The target is an HMA domain-containing protein from Cellulomonadaceae.

Target sequence: MFRSVAGGTPGGRSQGRVVGEPRSARPYAHPVPSYRVRVVPGVLHRGVDPAAVLPAAIEAAGERTTVEAGTVEVVRGEPRITVRYEALDDQTASDVGRAVVARVGELVVVETSRVTRRSGARWYPMR

Starting minibinder sequence: MRRRRERESREAFRRAVEMARRIFRAFERGDFDRRFVLTFKPSAISPAAAVLITVLLLLRFRQ

Structure prediction before any mutation:
């Protein structure tokens, strides 16, 4: 039943074989889930430089967690700002998203916002 | 570290300008169904990202 392939470890302590660990290739850490908050900005508040908006969003997330990326999109004429970040669970992710939305809201009217969680290649709403 | 950030910023700026040109060209043709996406690493969010966001906001309010 077992396949003792040649790449196996020499001493009983293998890199994951015989061991009951089902994770092949031994992912060493529990992967930290990726989340993103997407904000559709509206009208800028008086005196605000639009150049400040994305950096402020990224900074707000970065004060709380690891930021993976910031994204600007235009979809059918609608601008969107997205910050992708790590969180250990949905509640922490929501807290980060609220902080980002709050910070962006100091600079623009926030028309909509949404936090999603990554699963594979797709992003899902949190319930 | 500092030189790497400067190079990343310059590259992000070039990408932002190129994307802005594509967006303007699409909007001049009335192609509002197009989707444009530009992603920045946190270390490269400098003025290049700000330029692109300014352009996108101006396009939105033109409508």
């Amino acid at each position: 039943m077992f396949r003792s392939v040649a790449g196996g470890t020499p001493g009983g302590r293998s890199q994951g074989r015989v061991v009951g660990e089902p994770r092949s290739a031994r992912p060493y850490a529990h992967p930290v889930p990726s989340y993103r908050v997407r904000v559709v900005p509206g009208v800028l508040h008086r005196g605000v430089d639009p150049a400040a908006v994305l950096p402020a969003a990224i900074e707000a997330a970065g004060e709380r967690t690891t930021v993976e990326a910031g994204t600007v999109e235009v979809v059918r004429g609608e601008p969107r700002i997205t910050v992708r970040y790590e969180a250990l669970d949905d509640q922490t992710a929501s807290d980060v998203g609220r902080a980002v939305v709050a910070r962006v809201g100091e600079l623009v009217v926030v028309e909509t916002s949404r936090v999603t969680r990554r699963s594979g290649a797709r992003w899902y709403p949190m319930r | 570290m500092r030189r790497r950030r400067e190079r990343e910023s310059r590259e992000a700026f070039r990408r932002a300008v190129e994307m802005a040109r594509r967006i303007f060209r699409a909007f001049e043709r009335g192609d509002f169904d197009r989707r444009f996406v530009l992603t920045f690493k946190p270390s490269a969010i400098s003025p290049a990202a700000a330029v692109l966001i300014t352009v996108l906001l101006l396009l939105r309010f033109r409508q």

All structures and binding effects described here are predicted by computation, not measured.

## Candidate 1

Threonine 39 to glutamate alters the binder's strand. The starting design, the first incumbent, has no reliable placement on the target, so its contacts are unknown. Is this candidate predicted to bind more strongly or more weakly?

Neither; it seems equivalent. The added negative charge leaves the placement uncertain, and Thr39 stays.

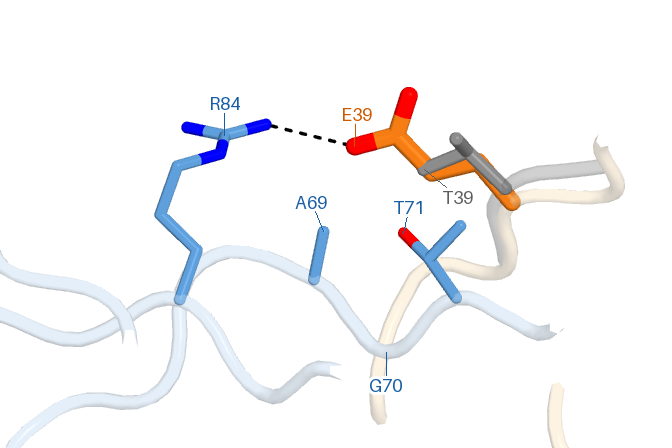
Threonine 39 to glutamate near target Ala69, Gly70, Thr71 and Arg84, with the old side chain gray, the new one orange and target residues blue. In every panel, a dashed line is a polar contact in that particular model; the text counts only contacts that most of the models share.

## Candidate 2

Will the target be bound less tightly after phenylalanine 36 to methionine, at a strand position with no known partner?

Yes, less tightly, by prediction. A flexible chain may fill space less well than a rigid ring, but the placement is too uncertain to tell.

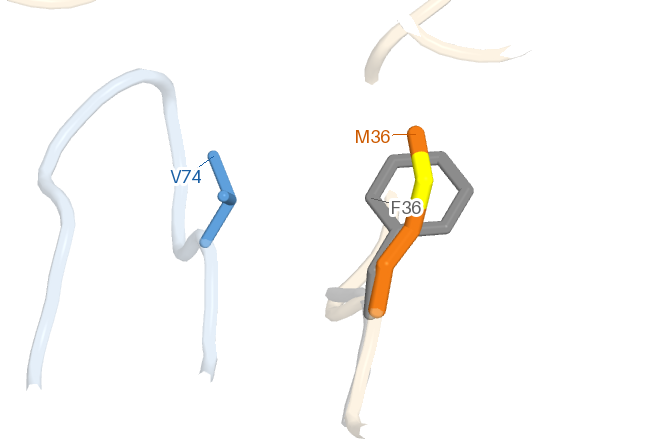
Phenylalanine 36 to methionine near target Val74.

## Candidate 3

Does phenylalanine 36 to arginine, at the same position, help, hurt or do nothing?

It is predicted to hurt. No dependable contacts emerge, though both results so far suggest that this position prefers its ring.

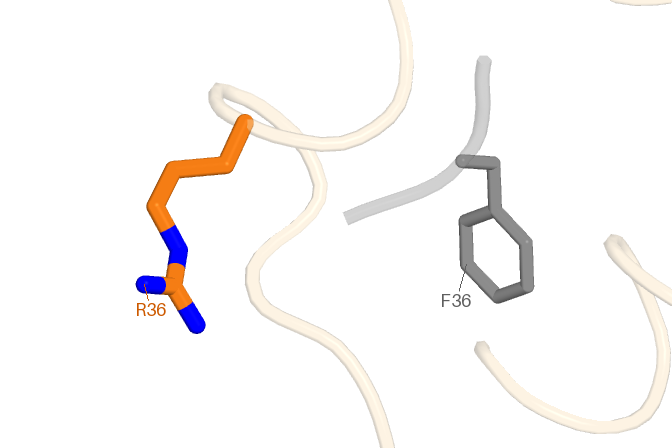
Phenylalanine 36 to arginine, with the old binder laid onto the new pose and no target residue close enough to draw.

## Candidate 4

Could phenylalanine 27 to leucine, in the binder's first helix and without known contacts, cost some grip?

No, the predicted grip stays about as before. Both residues are hydrophobic, and neither yields a trustworthy complex. Phe27 stays.

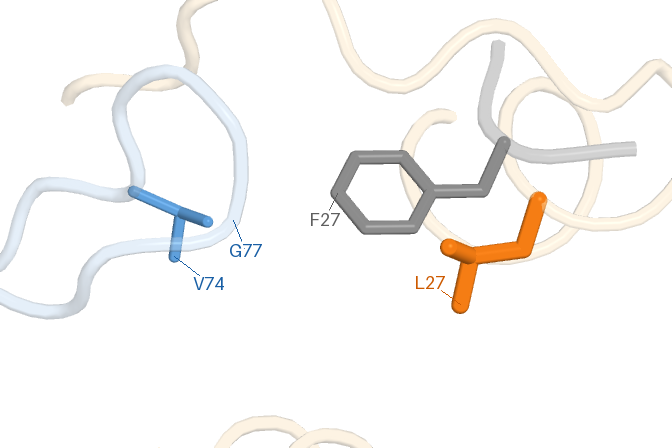
Phenylalanine 27 to leucine near target Val74 and Gly77.

## Candidate 5

Is leucine 38 to phenylalanine, at another strand position with unknown contacts, bad news for binding?

Yes, predicted binding suffers. The ring may be too bulky, although the placement remains too doubtful to show a cause.

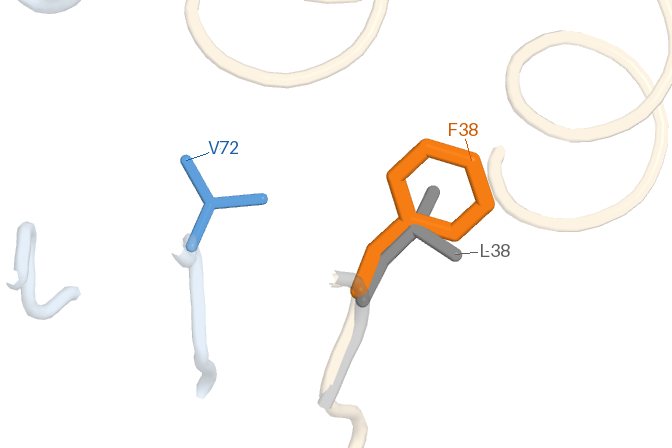
Leucine 38 to phenylalanine near target Val72.

## Candidate 6

The binder's Phe40, also on the strand, has no established partner. Does the binder attach better after phenylalanine 40 to histidine?

No, it is expected to attach less well. A smaller, more polar ring may suit the site poorly, but no reliable contacts confirm this. The starting design remains the incumbent.

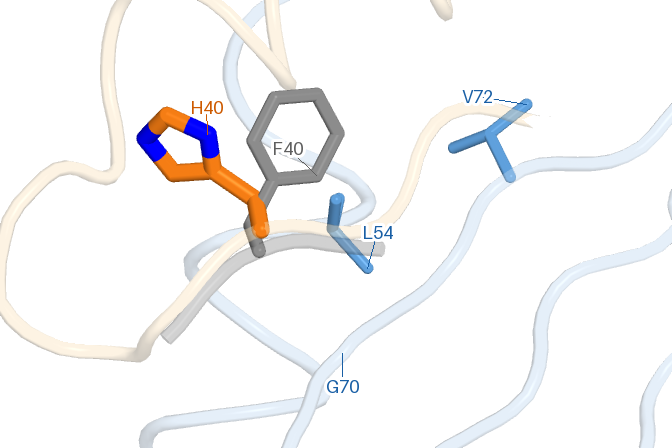
Phenylalanine 40 to histidine near target Leu54, Gly70 and Val72.

## Candidate 7

Valine 37 to threonine on the strand comes with isoleucine 53 to leucine and leucine 57 to phenylalanine in the second helix. None of the old residues has known contacts. Is this a stronger or a weaker candidate?

Stronger, the prediction says, and it becomes the incumbent, now with a credible placement. Thr37 rests against target Glu73, Leu53 against target Leu54 and Val72, and Phe57 against target Pro41, Leu44 and Pro50. The helix residues plausibly cover a hydrophobic patch while threonine suits a polar neighbour, but no single substitution can take the credit.

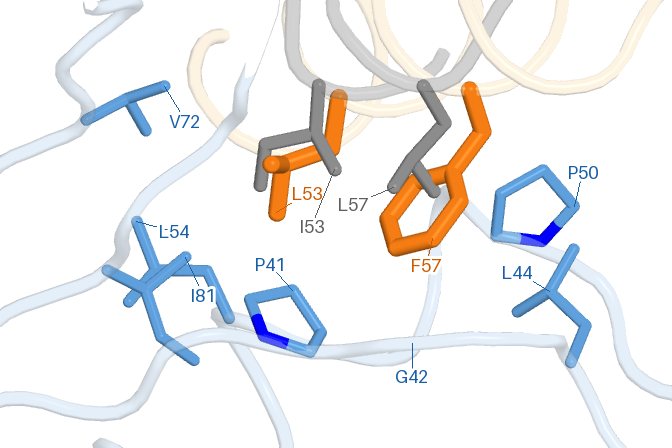
Leucine 57 to phenylalanine and isoleucine 53 to leucine among target Pro41, Leu44, Pro50, Leu54 and Val72.

## Candidate 8

The binder's Ala49, in the second helix, touches target Leu54. Will the target be bound less tightly after alanine 49 to serine?

No, more tightly in the model, so the serine is carried forward. It still touches Leu54, while binder Phe27 gains target Val74 and binder Phe57 gains target Val108. The benefit may come from a small shift in seating, since the hydroxyl shows no new bond to the target.

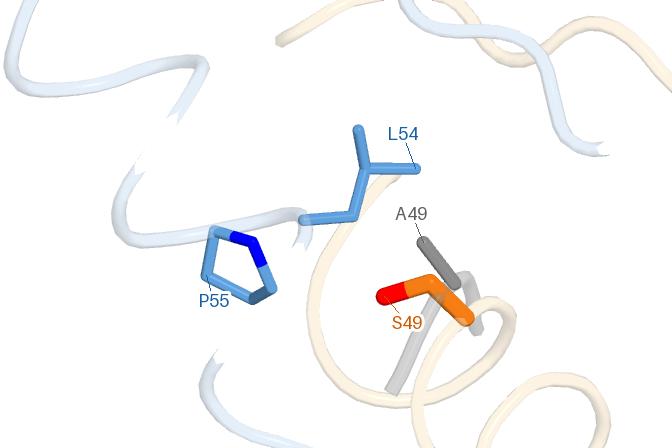
Alanine 49 to serine beside target Leu54 and Pro55.

## Candidate 9

The binder's Thr37 lies against target Glu73. Does threonine 37 to tryptophan help, hurt or do nothing?

It hurts predicted binding badly, and the complex is no longer reliably placed. Threonine is compact and favors strands, whereas the large indole may crowd the target's strand.

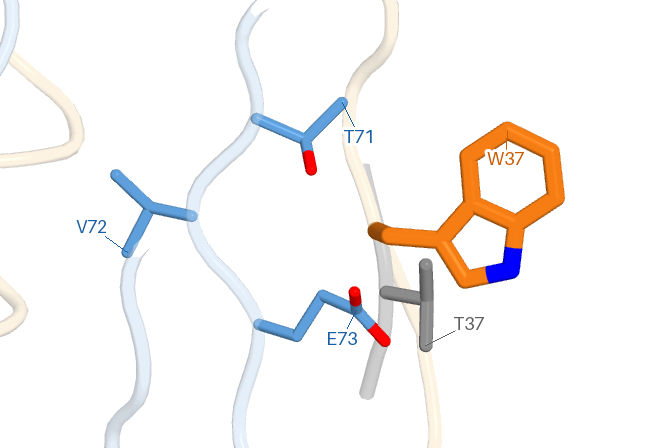
Threonine 37 to tryptophan near target Thr71, Val72 and Glu73.

## Candidate 10

The binder's Arg34, in the loop before the strand, only grazes target Val74 and Arg76. Could arginine 34 to aspartate cost some grip?

Yes, the predicted grip loosens greatly, and the placement becomes uncertain. Such light contacts do not explain the loss. The charge reversal may disturb the binder's own loop.

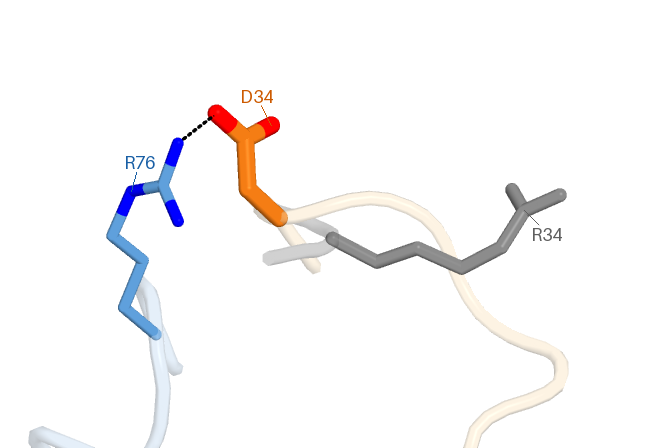
Arginine 34 to aspartate near target Arg76.

## Candidate 11

The binder's Phe27 now sits against target Val74 and Gly77. Is phenylalanine 27 to tryptophan bad news for binding?

Yes, computed binding suffers. Trp27 keeps no consistent contact with the target, probably because its double ring does not fit where phenylalanine does. The incumbent stands.

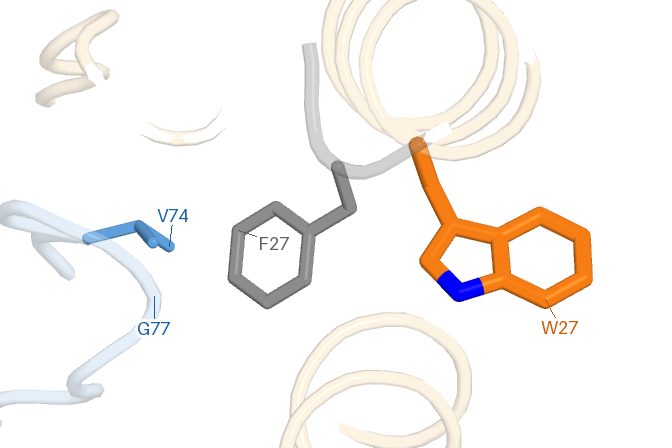
Phenylalanine 27 to tryptophan near target Val74 and Gly77.

## Candidate 12

The binder's Ile45, in the loop after the strand, meets target Leu54, Ile58 and Gly70. Does the binder attach better after isoleucine 45 to valine?

Yes, it is predicted to attach better, and this becomes the incumbent. Val45 keeps Leu54 and Ile58 but gives up Gly70, and binder Ser49 leaves target Leu54. Fewer contacts do not explain a gain, but the shorter side chain may sit more comfortably against the target's helix.

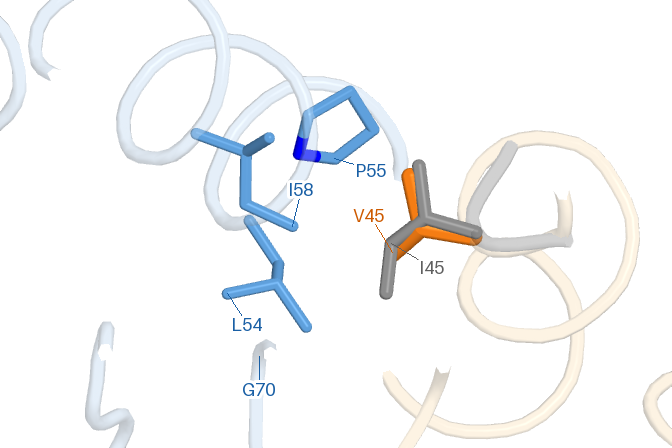
Isoleucine 45 to valine beside target Leu54, Pro55, Ile58 and Gly70.

## Candidate 13

Glutamate 6 to arginine and glutamate 18 to aspartate alter first-helix residues that make no lasting target contact. With them comes valine 45 to leucine, where the valine touches target Leu54 and Ile58. Is this candidate stronger or weaker?

Far weaker, by prediction. Arg6 and Asp18 stay off the target, and Leu45 adds target Pro55, but binder Phe27 loses target Gly77 and binder Pro42 loses target Ala69. Leucine may displace the loop, or aspartate may weaken the helix; the effects cannot be separated.

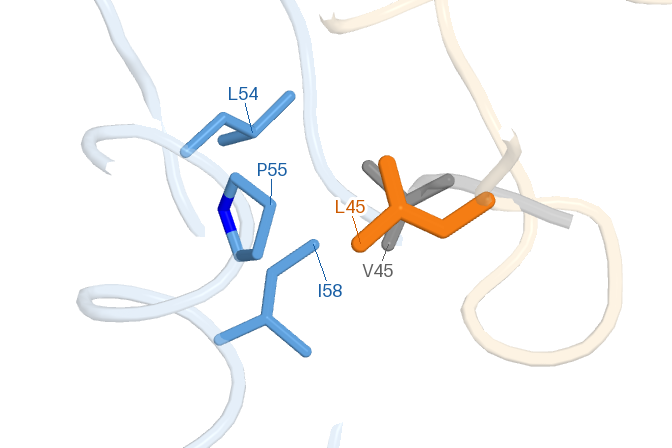
Valine 45 to leucine beside target Leu54, Pro55 and Ile58.

## Candidate 14

The binder's Leu56, in the second helix, touches target Val74. Will the target be bound less tightly after leucine 56 to isoleucine?

No, tighter binding is predicted, and the isoleucine is kept. It reaches target Pro79 as well as Val74, and binder Leu53 gains target Ala51. A better hydrophobic fit apparently outweighs the loss of a salt bridge between binder Arg60 and target Glu111.

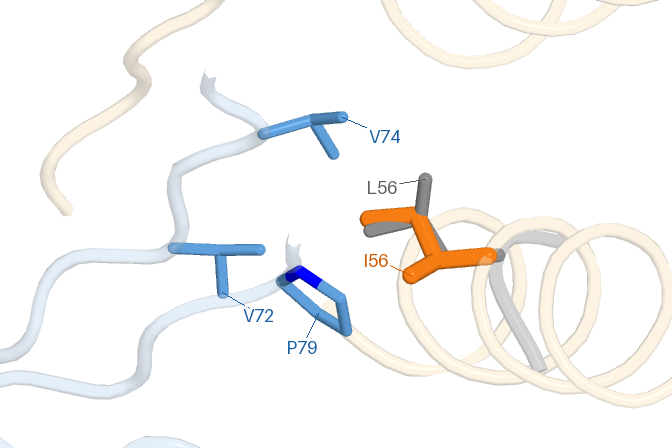
Leucine 56 to isoleucine beside target Val72, Val74 and Pro79.

## Candidate 15

The binder's Phe40 leans on target Leu54 and forms a backbone hydrogen bond with target Gly70, while its Leu53 contacts target Ala51, Leu54 and Val72. Do phenylalanine 40 to isoleucine and leucine 53 to alanine together help, hurt or do nothing?

They hurt predicted binding severely. Ile40 keeps the backbone bond, and Ala53 touches target Pro50 and Ala51, but neither reaches Leu54. Binder Ile56 also loses target Val74, and binder Phe61 loses target Gly42 and Val43. New contacts elsewhere, including binder Ile23 with target Val74, do not compensate. Shrinking both side chains probably hollows out the interface, though each one's share is unknown.

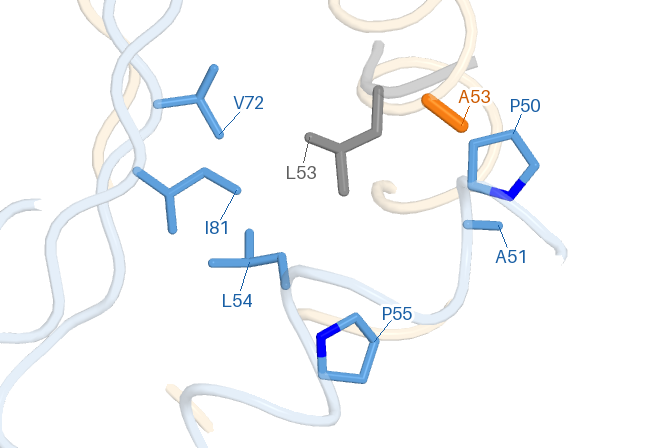
Leucine 53 to alanine among target Pro50, Ala51, Leu54 and Val72.

## Candidate 16

The binder's Phe36 meets target Val74 through both side-chain contact and backbone hydrogen bonding. Could phenylalanine 36 to tryptophan cost some grip?

Yes, the modelled grip loosens. Trp36 keeps both interactions, and binder Arg60 gains a hydrogen bond to the backbone of target Gly77. However, binder Val45 loses target Pro55 and binder Leu53 loses target Ala51. With methionine and arginine also faring worse, phenylalanine's particular size and shape seem to matter.

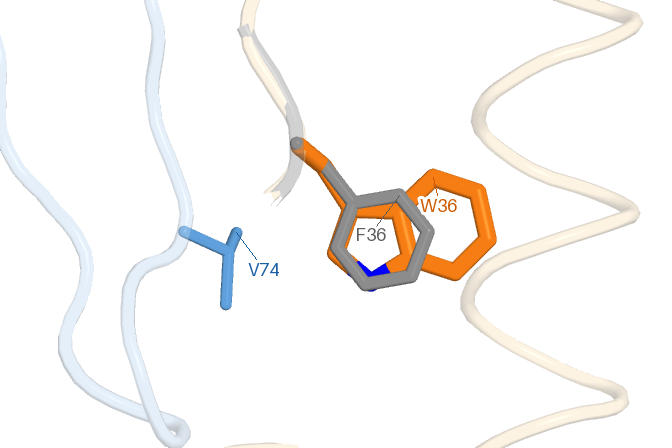
Phenylalanine 36 to tryptophan beside target Val74.

## Candidate 17

On the strand, the binder's Arg35 forms a salt bridge with target Glu73 and rests on target Val75, though it lies near the like-charged target Arg80. Is arginine 35 to proline bad news for binding?

Yes, predicted binding suffers greatly. Pro35 merely brushes Val74 and Val75, while binder Leu53 and Phe57 lose target Ala51 and Val108, respectively. Proline removes the salt bridge and, with its constrained backbone, probably distorts the strand. Arg35 stays.

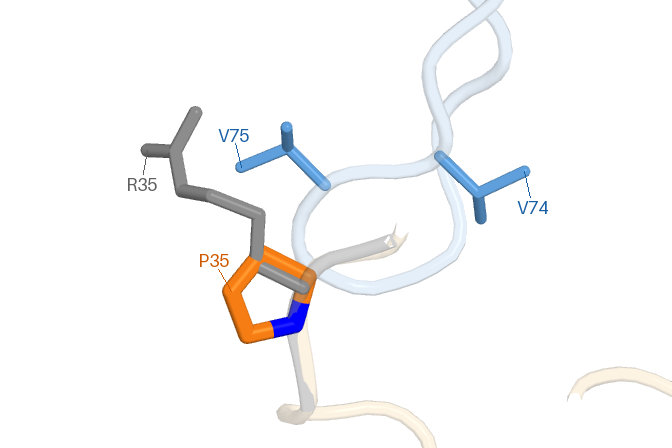
Arginine 35 to proline near target Val74 and Val75, with the old binder laid onto the new pose.

## Candidate 18

Neither the binder's Phe24, in the first helix, nor its Ser43, in a loop, holds a lasting target contact. Does the binder attach better after phenylalanine 24 to arginine and serine 43 to histidine?

Yes, it is expected to attach better, and both substitutions are kept. Neither new residue engages the target steadily, and binder Ala50 takes over from Leu53 in touching target Ala51. These contacts do not explain the gain, which may arise within the binder and cannot be assigned to either substitution.

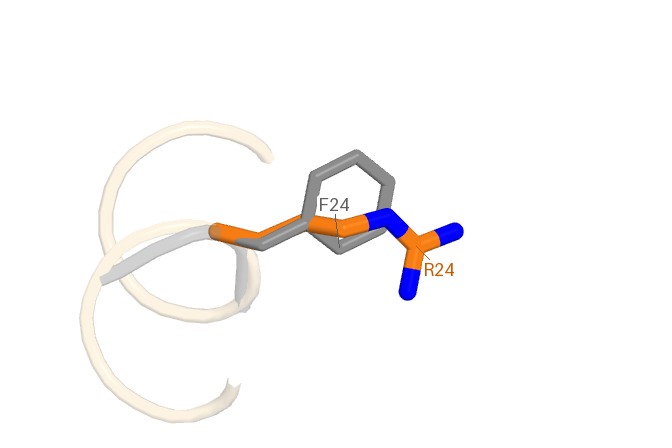
Phenylalanine 24 to arginine, with no target residue close enough to draw.

## The best design

The last candidate is the best overall, predicted to bind far better than the start and with a confidently modelled interface. It carries the substitutions of candidates 7, 8, 12, 14 and 18.

Final sequence: MRRRRERESREAFRRAVEMARRIRRAFERGDFDRRFTLTFKPHAVSPASAVLLTVIFLLRFRQ

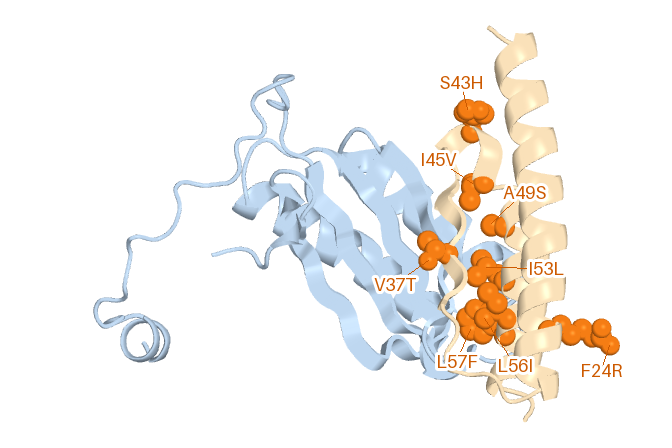
The final complex, with the target pale blue, the binder pale orange and side chains that differ from the start as orange spheres.

## What the target wants

The predictions favor a binder strand paired with the target's strand, with backbone hydrogen bonds from binder Phe36, Leu38 and Phe40 to target Val74, Val72 and Gly70, respectively. Along the binder's strand, they favor arginine at 35 and a compact threonine at 37, both facing target Glu73. Binder Thr39 hydrogen-bonds to target Thr71.

Beside this pairing, they favor closely fitted hydrophobic side chains. Binder Phe40, Val45 and Leu53 gather around target Leu54, with a small serine at 49 alongside. Binder Phe27, Phe36 and Ile56 cover target Val74, and binder Phe57 spans target Pro41, Leu44, Pro50 and Val108.

They disfavor tryptophan at binder positions 27, 36 and 37, methionine or arginine at 36, phenylalanine at 38, histidine at 40, proline at 35, aspartate at 34, and shrinking 40 and 53 together. Against this target, the shape of a side chain appears to count for more than added bulk.